Q: The target is a bacterial LpdD-like chaperone-like domain-containing protein, and the binder is an antibody Fv, numbered sequentially along each chain.

Target: MKEYHTIIAENSKYQIELKAFCCDTDYSVTICGGTHYHVGAVAFGYAKMETDNLPGHKATVSVICGFGHRDDEVARWAARYLATELKCNVSVTAGVHIGNASHDELNVLMENCREACRKLVLQISDEKSKLS

Starting design: VH: QVQLVQSGAEVKKPGASVKVSCKASGYTFTSYNIHWVRQAPGQGLEWMGWILPKDGYTNYAQKFQGRVTMTRDTSISTAYMELSRLRSDDTAVYYCARLSYDPDNYLKTSLDYWGQGTLVTVSS VL: DIQMTQSPSSLSASVGDRVTITCRASQSIDDYLNWYQQKPGKAPKLLIYAASTLQSGVPSRFSGSGSGTDFTLTISSLQPEDFATYYCQQTNLSPYTFGQGTKVEIK

Predicted starting complex, target first:
């Protein structure tokens, strides 16, 4: 399986590491970061290819969540974003943690998660344009 | 009540630097990111970047990367934005603003309180 | 960068009119969109965040709707104090870009 790897803010407590595997047309993605990697939530984004005529045309997302509110929001956001932009099915496992994090620290972690996902979309899009 | 008070207007020559201050009061300074936004005369709003006051971590718009430096002094609850190698098109009102977020979803953020603005005029 | 395009650039309206301003994103931003009001010589003021959530202290005649790429700010009955410039801002991906603004003027 083709593999993708991105690190944002490497060697800081705001580090986000993303790994993704290409499953033919679909992707399996893991996003971890902060000071302690774990698995806090899993989300699945569905591309709505056969239901594109429904109002509100964006990927449908299902989320399974442990105890971390921020992990479920990250997983949900990433699954929706990636499925929408890549027009495919995507699984996202998320685990992001800073012990006793303030709200602004959580915000920085979330921004870095979004940046990691944006870079993944750009990497995949660039590769597809070269495979004309 | 939450308040952001900025330093006064400045006039600069091309090639100089300017440092604008933003003093926060009425809330815990180290718990909220500070964003900087500018507005050229008669123009719209342009996002410049943010600083995390707790430890000084920053994020700059690529347009300003290499010319902007955002800092803070937590002992006096003050954020700073410095812009170097000024050009005439840097003439603008510079705002600081506090980032707020929804406690039920930290991804839903907004700039809920703004400083009064600081006019920086760059002219030869 | 995500480009935010507002329509119209300006409009003239009378007190009591229903005013609608639109904002379009160059890519999906879900509901990560805010609306600001700015009066001449003043800092922007937050009206709506997350596309549709009204900020505390903002009159209920303001409402927001939309998700994905197309968003609308509505003023149900325009008041004299509502003559201002309105900006949308996306908060989905850095840089957190603003629309070019919509100026609402007295007819």
């Amino acid at each position: 399986m083709k593999e993708y790897h991105t690190i944002i803010a490497e060697n800081s407590k705001y580090q986000i590491e993303l790994k993704a595997f290409c499953c033919d047309t679909d992707y399996s993605v893991t996003i971890c970061g902060g000071t302690h990697y774990h698995v806090g939530a899993v989300a699945f984004g569905y591309a709505k290819m056969e239901t594109d005529n429904l109002p509100g045309h964006k990927a449908t997302v299902s989320v399974i969540c442990g105890f971390g509110h921020r992990d479920d929001e990250v997983a949900r956001w990433a699954a929706r974003y990636l499925a929408t932009e890549l027009k495919c099915n995507v699984s996202v496992t998320a685990g992001v943690h800073i012990g006793n994090a303030s709200h602004d620290e959580l915000n920085v972690l979330m921004e870095n998660c979004r940046e990691a996902c944006r870079k993944l979309v750009l990497q995949i899009s660039d590769e597809k344009s070269k495979l004309s | 009540q939450v308040q952001l008070v900025q330093s006064g207007a400045e006039v600069k020559k091309p090639g100089a630097s300017v440092k604008v201050s933003c003093k926060a009061s009425g809330y815990t300074f180290t718990s909220y990111n500070i964003h900087w936004v500018r507005q050229a005369p008669g123009q719209g709003l342009e996002w410049m970047g943010w600083i995390l006051p707790k430890d000084g971590y920053t994020n700059y718009a690529q347009k300003f990367q290499g010319r902007v430096t955002m800092t803070r002094d937590t002992s006096i609850s003050t954020a700073y934005m410095e812009l170097s190698r000024l050009r005439s098109d840097d003439t603008a009102v510079y705002y600081c603003a506090r980032l707020s977020y929804d406690p039920d979803n930290y991804l839903k953020t907004s700039l809920d309180y703004w400083g009064q603005g600081t006019l920086v005029t760059v002219s030869s | 960068d995500i480009q935010m395009t507002q329509s119209p650039s300006s409009l003239s309206a009378s007190v009591g009119d229903r005013v609608t301003i639109t904002c379009r994103a160059s890519q999906s931003i879900d509901d990560y969109l805010n609306w600001y009001q700015q009066k001449p010589g003043k800092a922007p003021k937050l009206l709506i965040y997350a596309a549709s959530t009204l900020q505390s202290g903002v009159p209920s005649r303001f409402s927001g709707s939309g998700s994905g790429t197309d968003f609308t700010l509505t003023i149900s009955s325009l008041q004299p104090e509502d003559f201002a410039t309105y900006y949308c801002q996306q908060t989905n991906l850095s840089p957190y870009t603003f629309g070019q603004g919509t100026k609402v003027e007295i007819k």

How does the antibody sit?

A: Every structure and outcome here is computed, not measured. The heavy chain lies along the target helix running from His103 past Glu111. Heavy Tyr57 rests against target Tyr14 and Val108, while heavy Lys54 and Asp55 form salt bridges with target Glu105 and Lys13, respectively. The light chain gathers around target Trp77, Arg80 and Arg114. This design is the parent sequence until a variant outranks it.

Q: What happens with heavy P53H+Y57R+N105F?

A: Predicted binding is greatly reduced, and no reliable pose emerges. In the parent, heavy Pro53 grazes target Asp104, heavy Tyr57 covers a hydrophobic patch, and heavy Asn105 lies against target Glu73. Charge on that patch or a reshaped CDR-H2 could be responsible, but the changes cannot be separated.

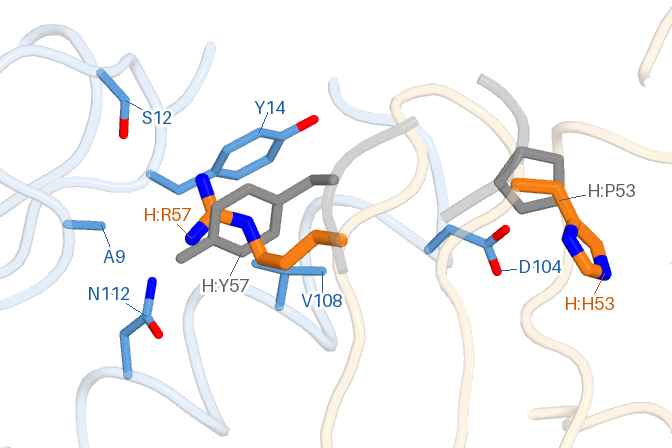
Heavy Y57R and P53H near target Tyr14, Asp104 and Val108, with old side chains gray, new ones orange and target residues blue. In every panel, a dashed line is a polar contact in that particular model; the discussion ignores those that don't recur across predictions.

Q: And heavy T30V+S31G?

A: Predicted binding is essentially unchanged, so the parent stays. Both CDR-H1 positions only brush target Asp104, before and after, which suggests their side chains contribute little.

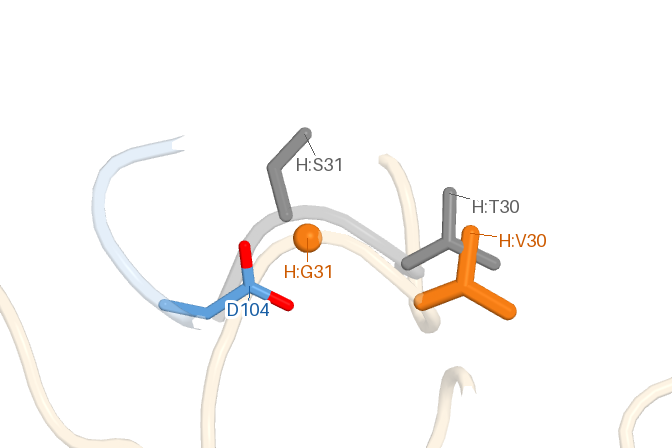
Heavy S31G and T30V beside target Asp104.

Q: What does heavy Y57E do alone?

A: It ranks far lower, with no dependable placement on the target. An aromatic ring suits target Tyr14 and Val108, whereas a carboxylate offers less nonpolar surface and is costly to bury. That packing probably matters a great deal.

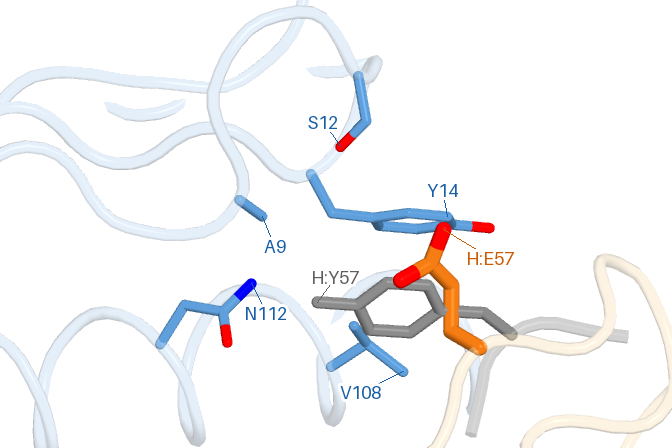
Heavy Y57E near target Tyr14, Val108 and Asn112.

Q: How about heavy S31H+Y101T+L107R?

A: This variant scores far below the parent, and its pose is uncertain. It removes the heavy Tyr101 ring from target His103 and replaces heavy Leu107, which touches target Glu73 and Met110. Arginine there may be unwelcome near target Arg76 and Arg114, though no single change can be blamed.

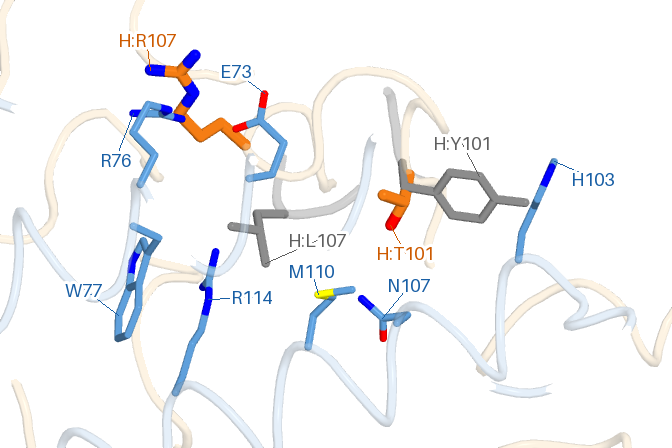
Heavy L107R and Y101T, overlaid on the parent's pose, near target Glu73, His103, Met110 and Arg114.

Q: What about heavy N105L + light Y32G+L93M?

A: The combination is predicted to impair binding severely, leaving no trustworthy complex. In the parent, light Tyr32 and Leu93 both lean on target Trp77, and the leucine also reaches target Tyr81 and Arg114. Glycine cannot replace a ring's packing, which is one plausible cause among the three changes.

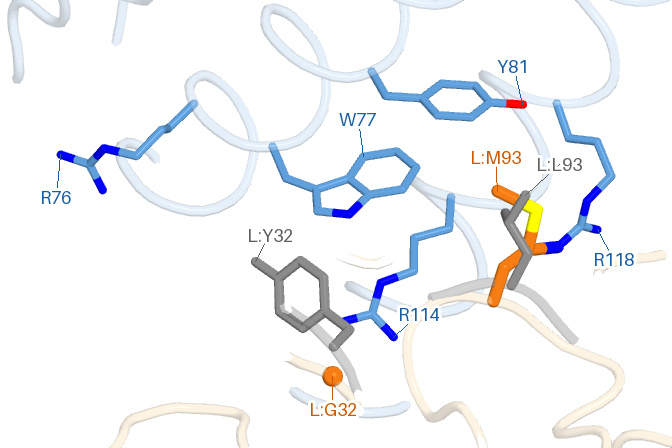
Light L93M and Y32G around target Trp77, Tyr81 and Arg114.

Q: And light Y32D by itself?

A: It ranks lower. The short aspartate gives up target Trp77 and only skims target Arg114, forming no salt bridge. Heavy Asn33 also loses its hydrogen bond to target Asn107. A ring seems more useful here than a negative charge.

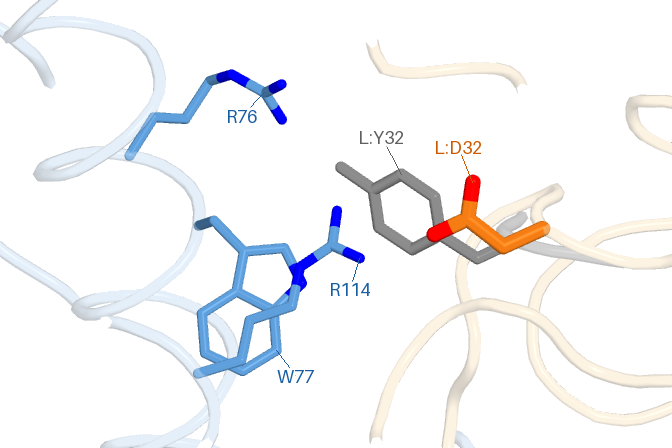
Light Y32D beside target Arg76, Trp77 and Arg114.

Q: How does heavy N105A+Y106K + light L93N fare?

A: Predicted binding is sharply reduced, and the new contacts cannot be read with confidence. Heavy Tyr106 lies against target His103 and Leu106 in the parent, and light Leu93 against the target's aromatic pair, Trp77 and Tyr81. Polar replacements might weaken either patch, but their shares are unknown.

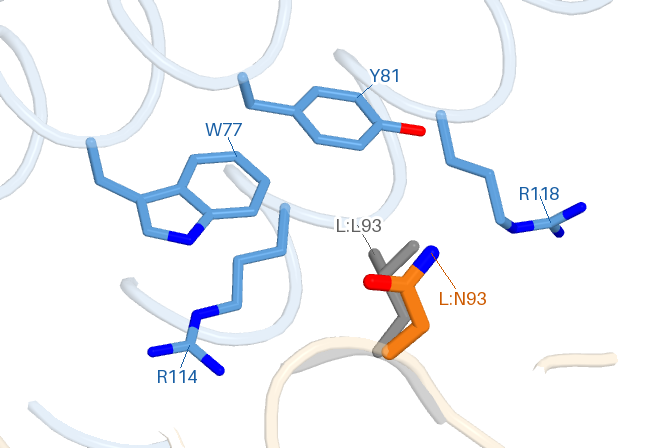
Light L93N, overlaid on the parent's pose, among target Trp77, Tyr81, Arg114 and Arg118.

Q: What comes of heavy L107D?

A: Predicted binding is improved, and this becomes the parent sequence. Like leucine, the aspartate touches target Met110 and hydrogen-bonds through its backbone to target Arg114, but it brings a like charge close to target Glu73. Elsewhere, heavy Tyr57 gains a hydrogen bond to target Asn112, while light Asn92 loses one to target Arg114. These contacts do not clearly explain the gain.

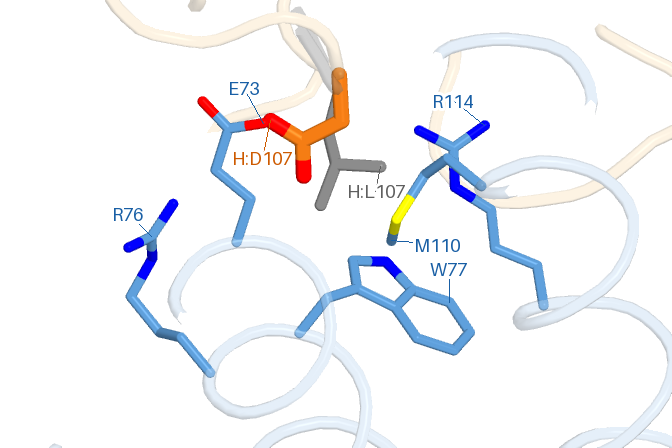
Heavy L107D near target Glu73, Met110 and Arg114.

Q: What about heavy S31R+W50Y + light S94Q?

A: It ranks about level with the parent and is not kept. Heavy Tyr50 preserves the tryptophan's packing against target Val108 and Glu111, and both it and light Gln94 hydrogen-bond to that glutamate. Losses may offset this, including the backbone bonds from light position 94 to target Arg118 and from heavy Asp107 to target Arg114.

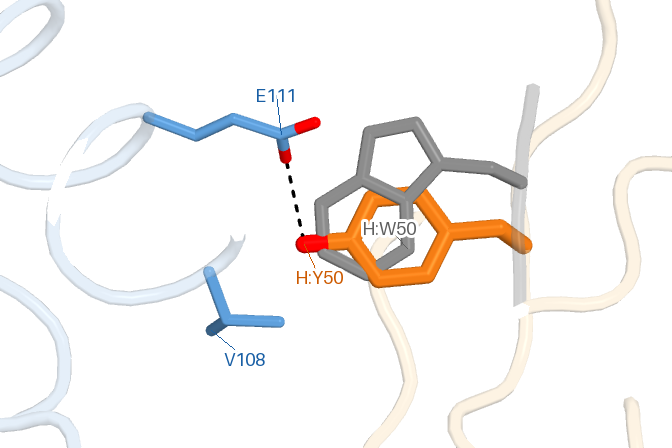
Heavy W50Y beside target Val108 and Glu111.

Q: And heavy D55A+Y106N?

A: That pair scores far below the parent, without a credible pose. Alanine cannot reproduce heavy Asp55's salt bridge to target Lys13 or its hydrogen bond to target Tyr14. The heavy Tyr106 ring, which in this parent meets target Arg70, Glu73 and Leu106, goes too. Either loss could matter.

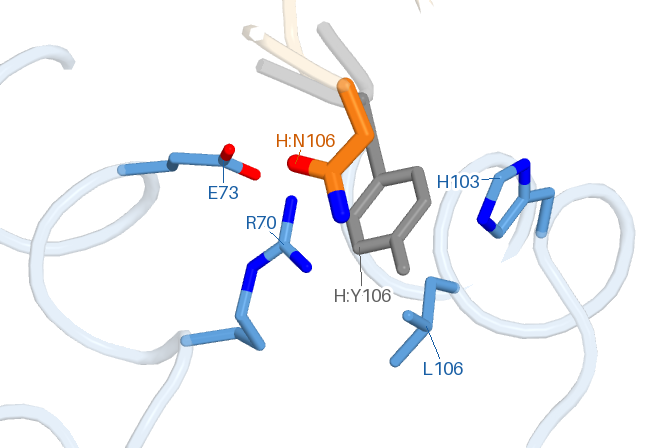
Heavy Y106N, overlaid on the parent's pose, near target Arg70, Glu73, His103 and Leu106.

Q: What does heavy S31D do?

A: It leaves predicted binding about the same, and the parent stands. Aspartate, like serine, makes only glancing contact with target Asp104, consistent with a tolerant position at the rim.

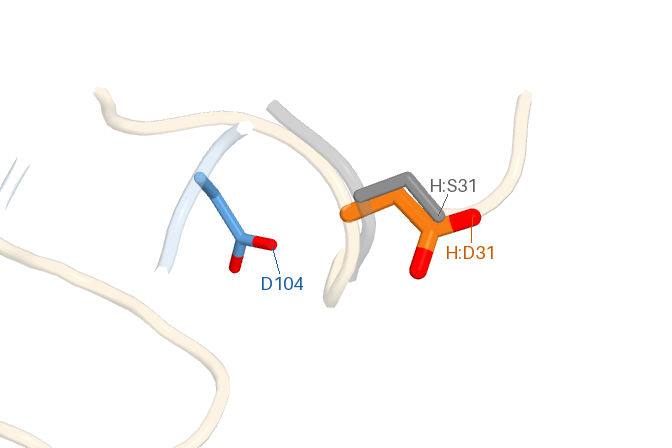
Heavy S31D beside target Asp104.

Q: How about heavy N33L+Y106N?

A: This variant ranks higher and becomes the parent, keeping heavy L107D. Heavy Asn106 trades ring packing for hydrogen bonds to the backbone and side chain of target His103. Heavy Leu33 gives up the hydrogen bond to target Asn107 and sits loosely by target Asp104, Asn107 and Val108. Neither change earns the credit alone, but since asparagine is acceptable here, heavy D55A looks the likelier culprit in the earlier pair.

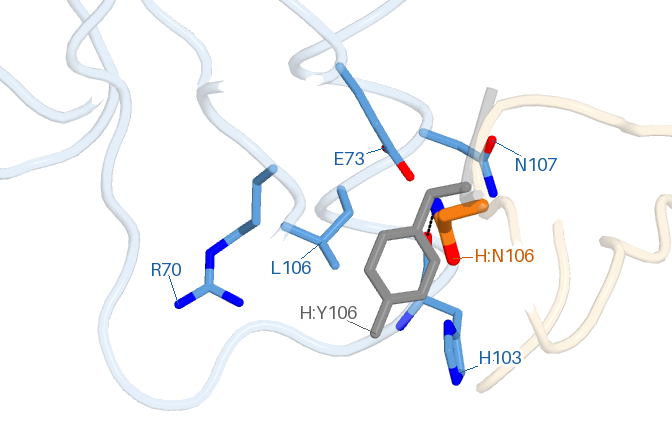
Heavy Y106N near target His103, Leu106 and Asn107.

Q: What happens with heavy S31D+W50R+D55A?

A: Predicted binding is greatly reduced. Heavy Arg50 forms a salt bridge with target Glu111, and heavy Asp31 stays peripheral. Heavy Ala55 still touches target Tyr14 but loses the hydrogen bond to it and the bridge to target Lys13. Both variants carrying heavy D55A fare badly, which points to those polar links without isolating them.

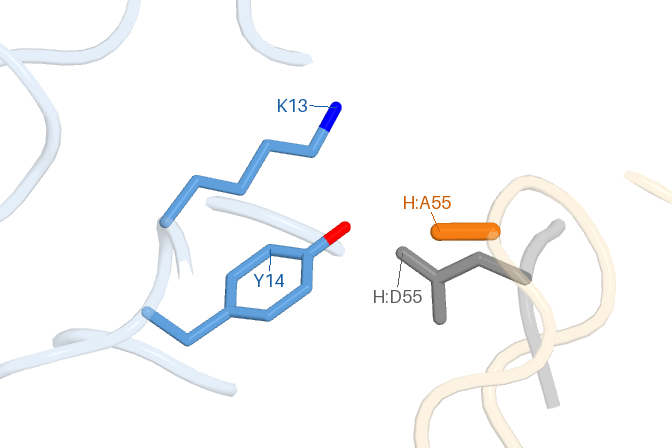
Heavy D55A beside target Lys13 and Tyr14.

Q: And heavy W50R+L99K+D107L?

A: Together they are predicted to improve binding, and all three are carried forward. Heavy Arg50 exchanges aromatic packing for a salt bridge with target Glu111. Where heavy Leu99 hardly reaches target Asn107, lysine lies along it and pairs with target Asp104. Heavy Asp107 has only faint contacts in the parent, and the restored leucine fits against target Glu73, Leu106 and Met110, regaining the backbone bond to target Arg114. Matching the helix's acids with positive charges plausibly helps, though the contributions are entangled.

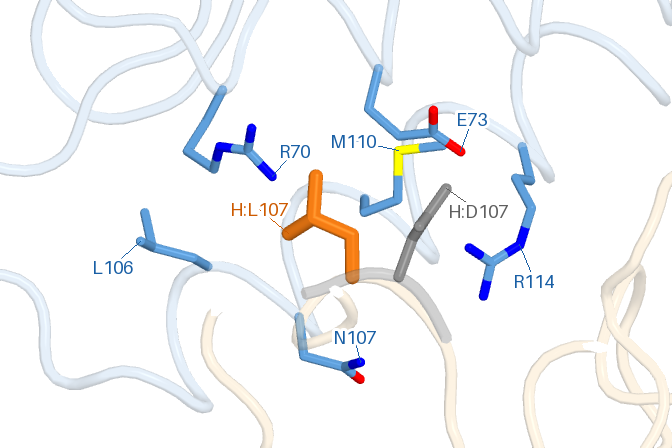
Heavy D107L among target Glu73, Leu106, Met110 and Arg114.

Q: What about heavy D55E+Y101S?

A: Predicted binding is effectively unchanged, so the parent is retained. Heavy Glu55 keeps the salt bridge to target Lys13 without the hydrogen bond to target Tyr14, suggesting that charge is the more important feature. Heavy Ser101 swaps ring contact with target His103 for a backbone hydrogen bond to it.

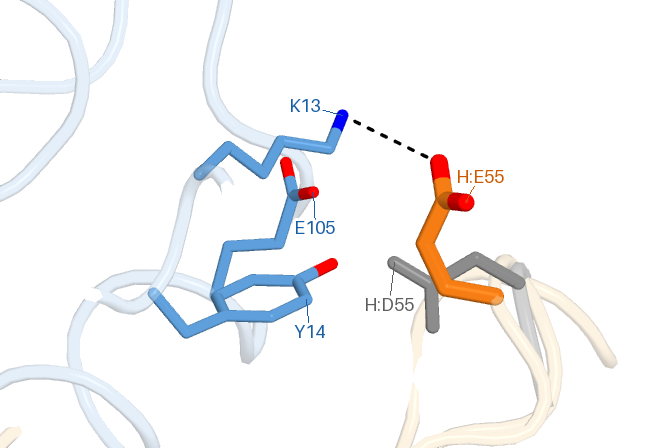
Heavy D55E near target Lys13, Tyr14 and Glu105.

Q: Which design ranks highest overall?

A: The one carrying heavy N33L+W50R+L99K+Y106N, with heavy Leu107 restored and the light chain unaltered. It scores far above the start, and its interface is predicted with confidence.

Final design: VH: QVQLVQSGAEVKKPGASVKVSCKASGYTFTSYLIHWVRQAPGQGLEWMGRILPKDGYTNYAQKFQGRVTMTRDTSISTAYMELSRLRSDDTAVYYCARKSYDPDNNLKTSLDYWGQGTLVTVSS VL: DIQMTQSPSSLSASVGDRVTITCRASQSIDDYLNWYQQKPGKAPKLLIYAASTLQSGVPSRFSGSGSGTDFTLTISSLQPEDFATYYCQQTNLSPYTFGQGTKVEIK

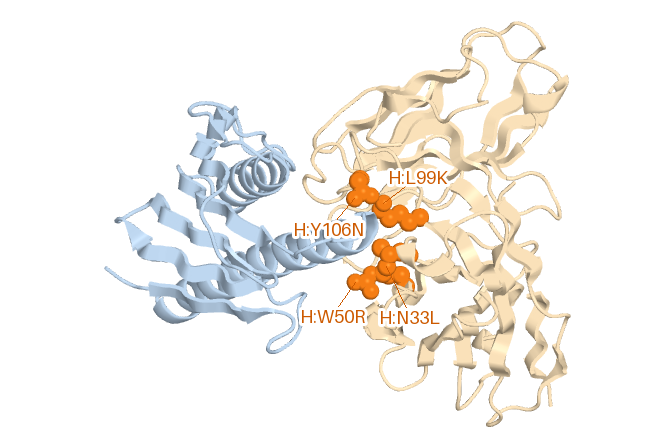
The whole final complex, with the target pale blue, the binder pale orange and side chains that differ from the start as orange spheres.

Q: What does this target want from a binder?

A: The predictions favor positive side chains facing its acidic helix: heavy Arg50, Lys54 and Lys99 opposite target Glu111, Glu105 and Asp104, respectively. They also favor an acid at heavy 55 for target Lys13, an aromatic ring at heavy 57 for target Tyr14 and Val108, and another at light 32 for target Trp77.

The best design adds a small polar residue at heavy 106 for target His103, and packing leucines at heavy 33, heavy 107 and light 93. Support for these comes from combined changes, and aspartate at heavy 107 outranks leucine in the starting background. Heavy 31 appears permissive. The predictions argue against replacing the rings at heavy 57 or light 32 with acids and, less directly, against stripping the charge from heavy 55.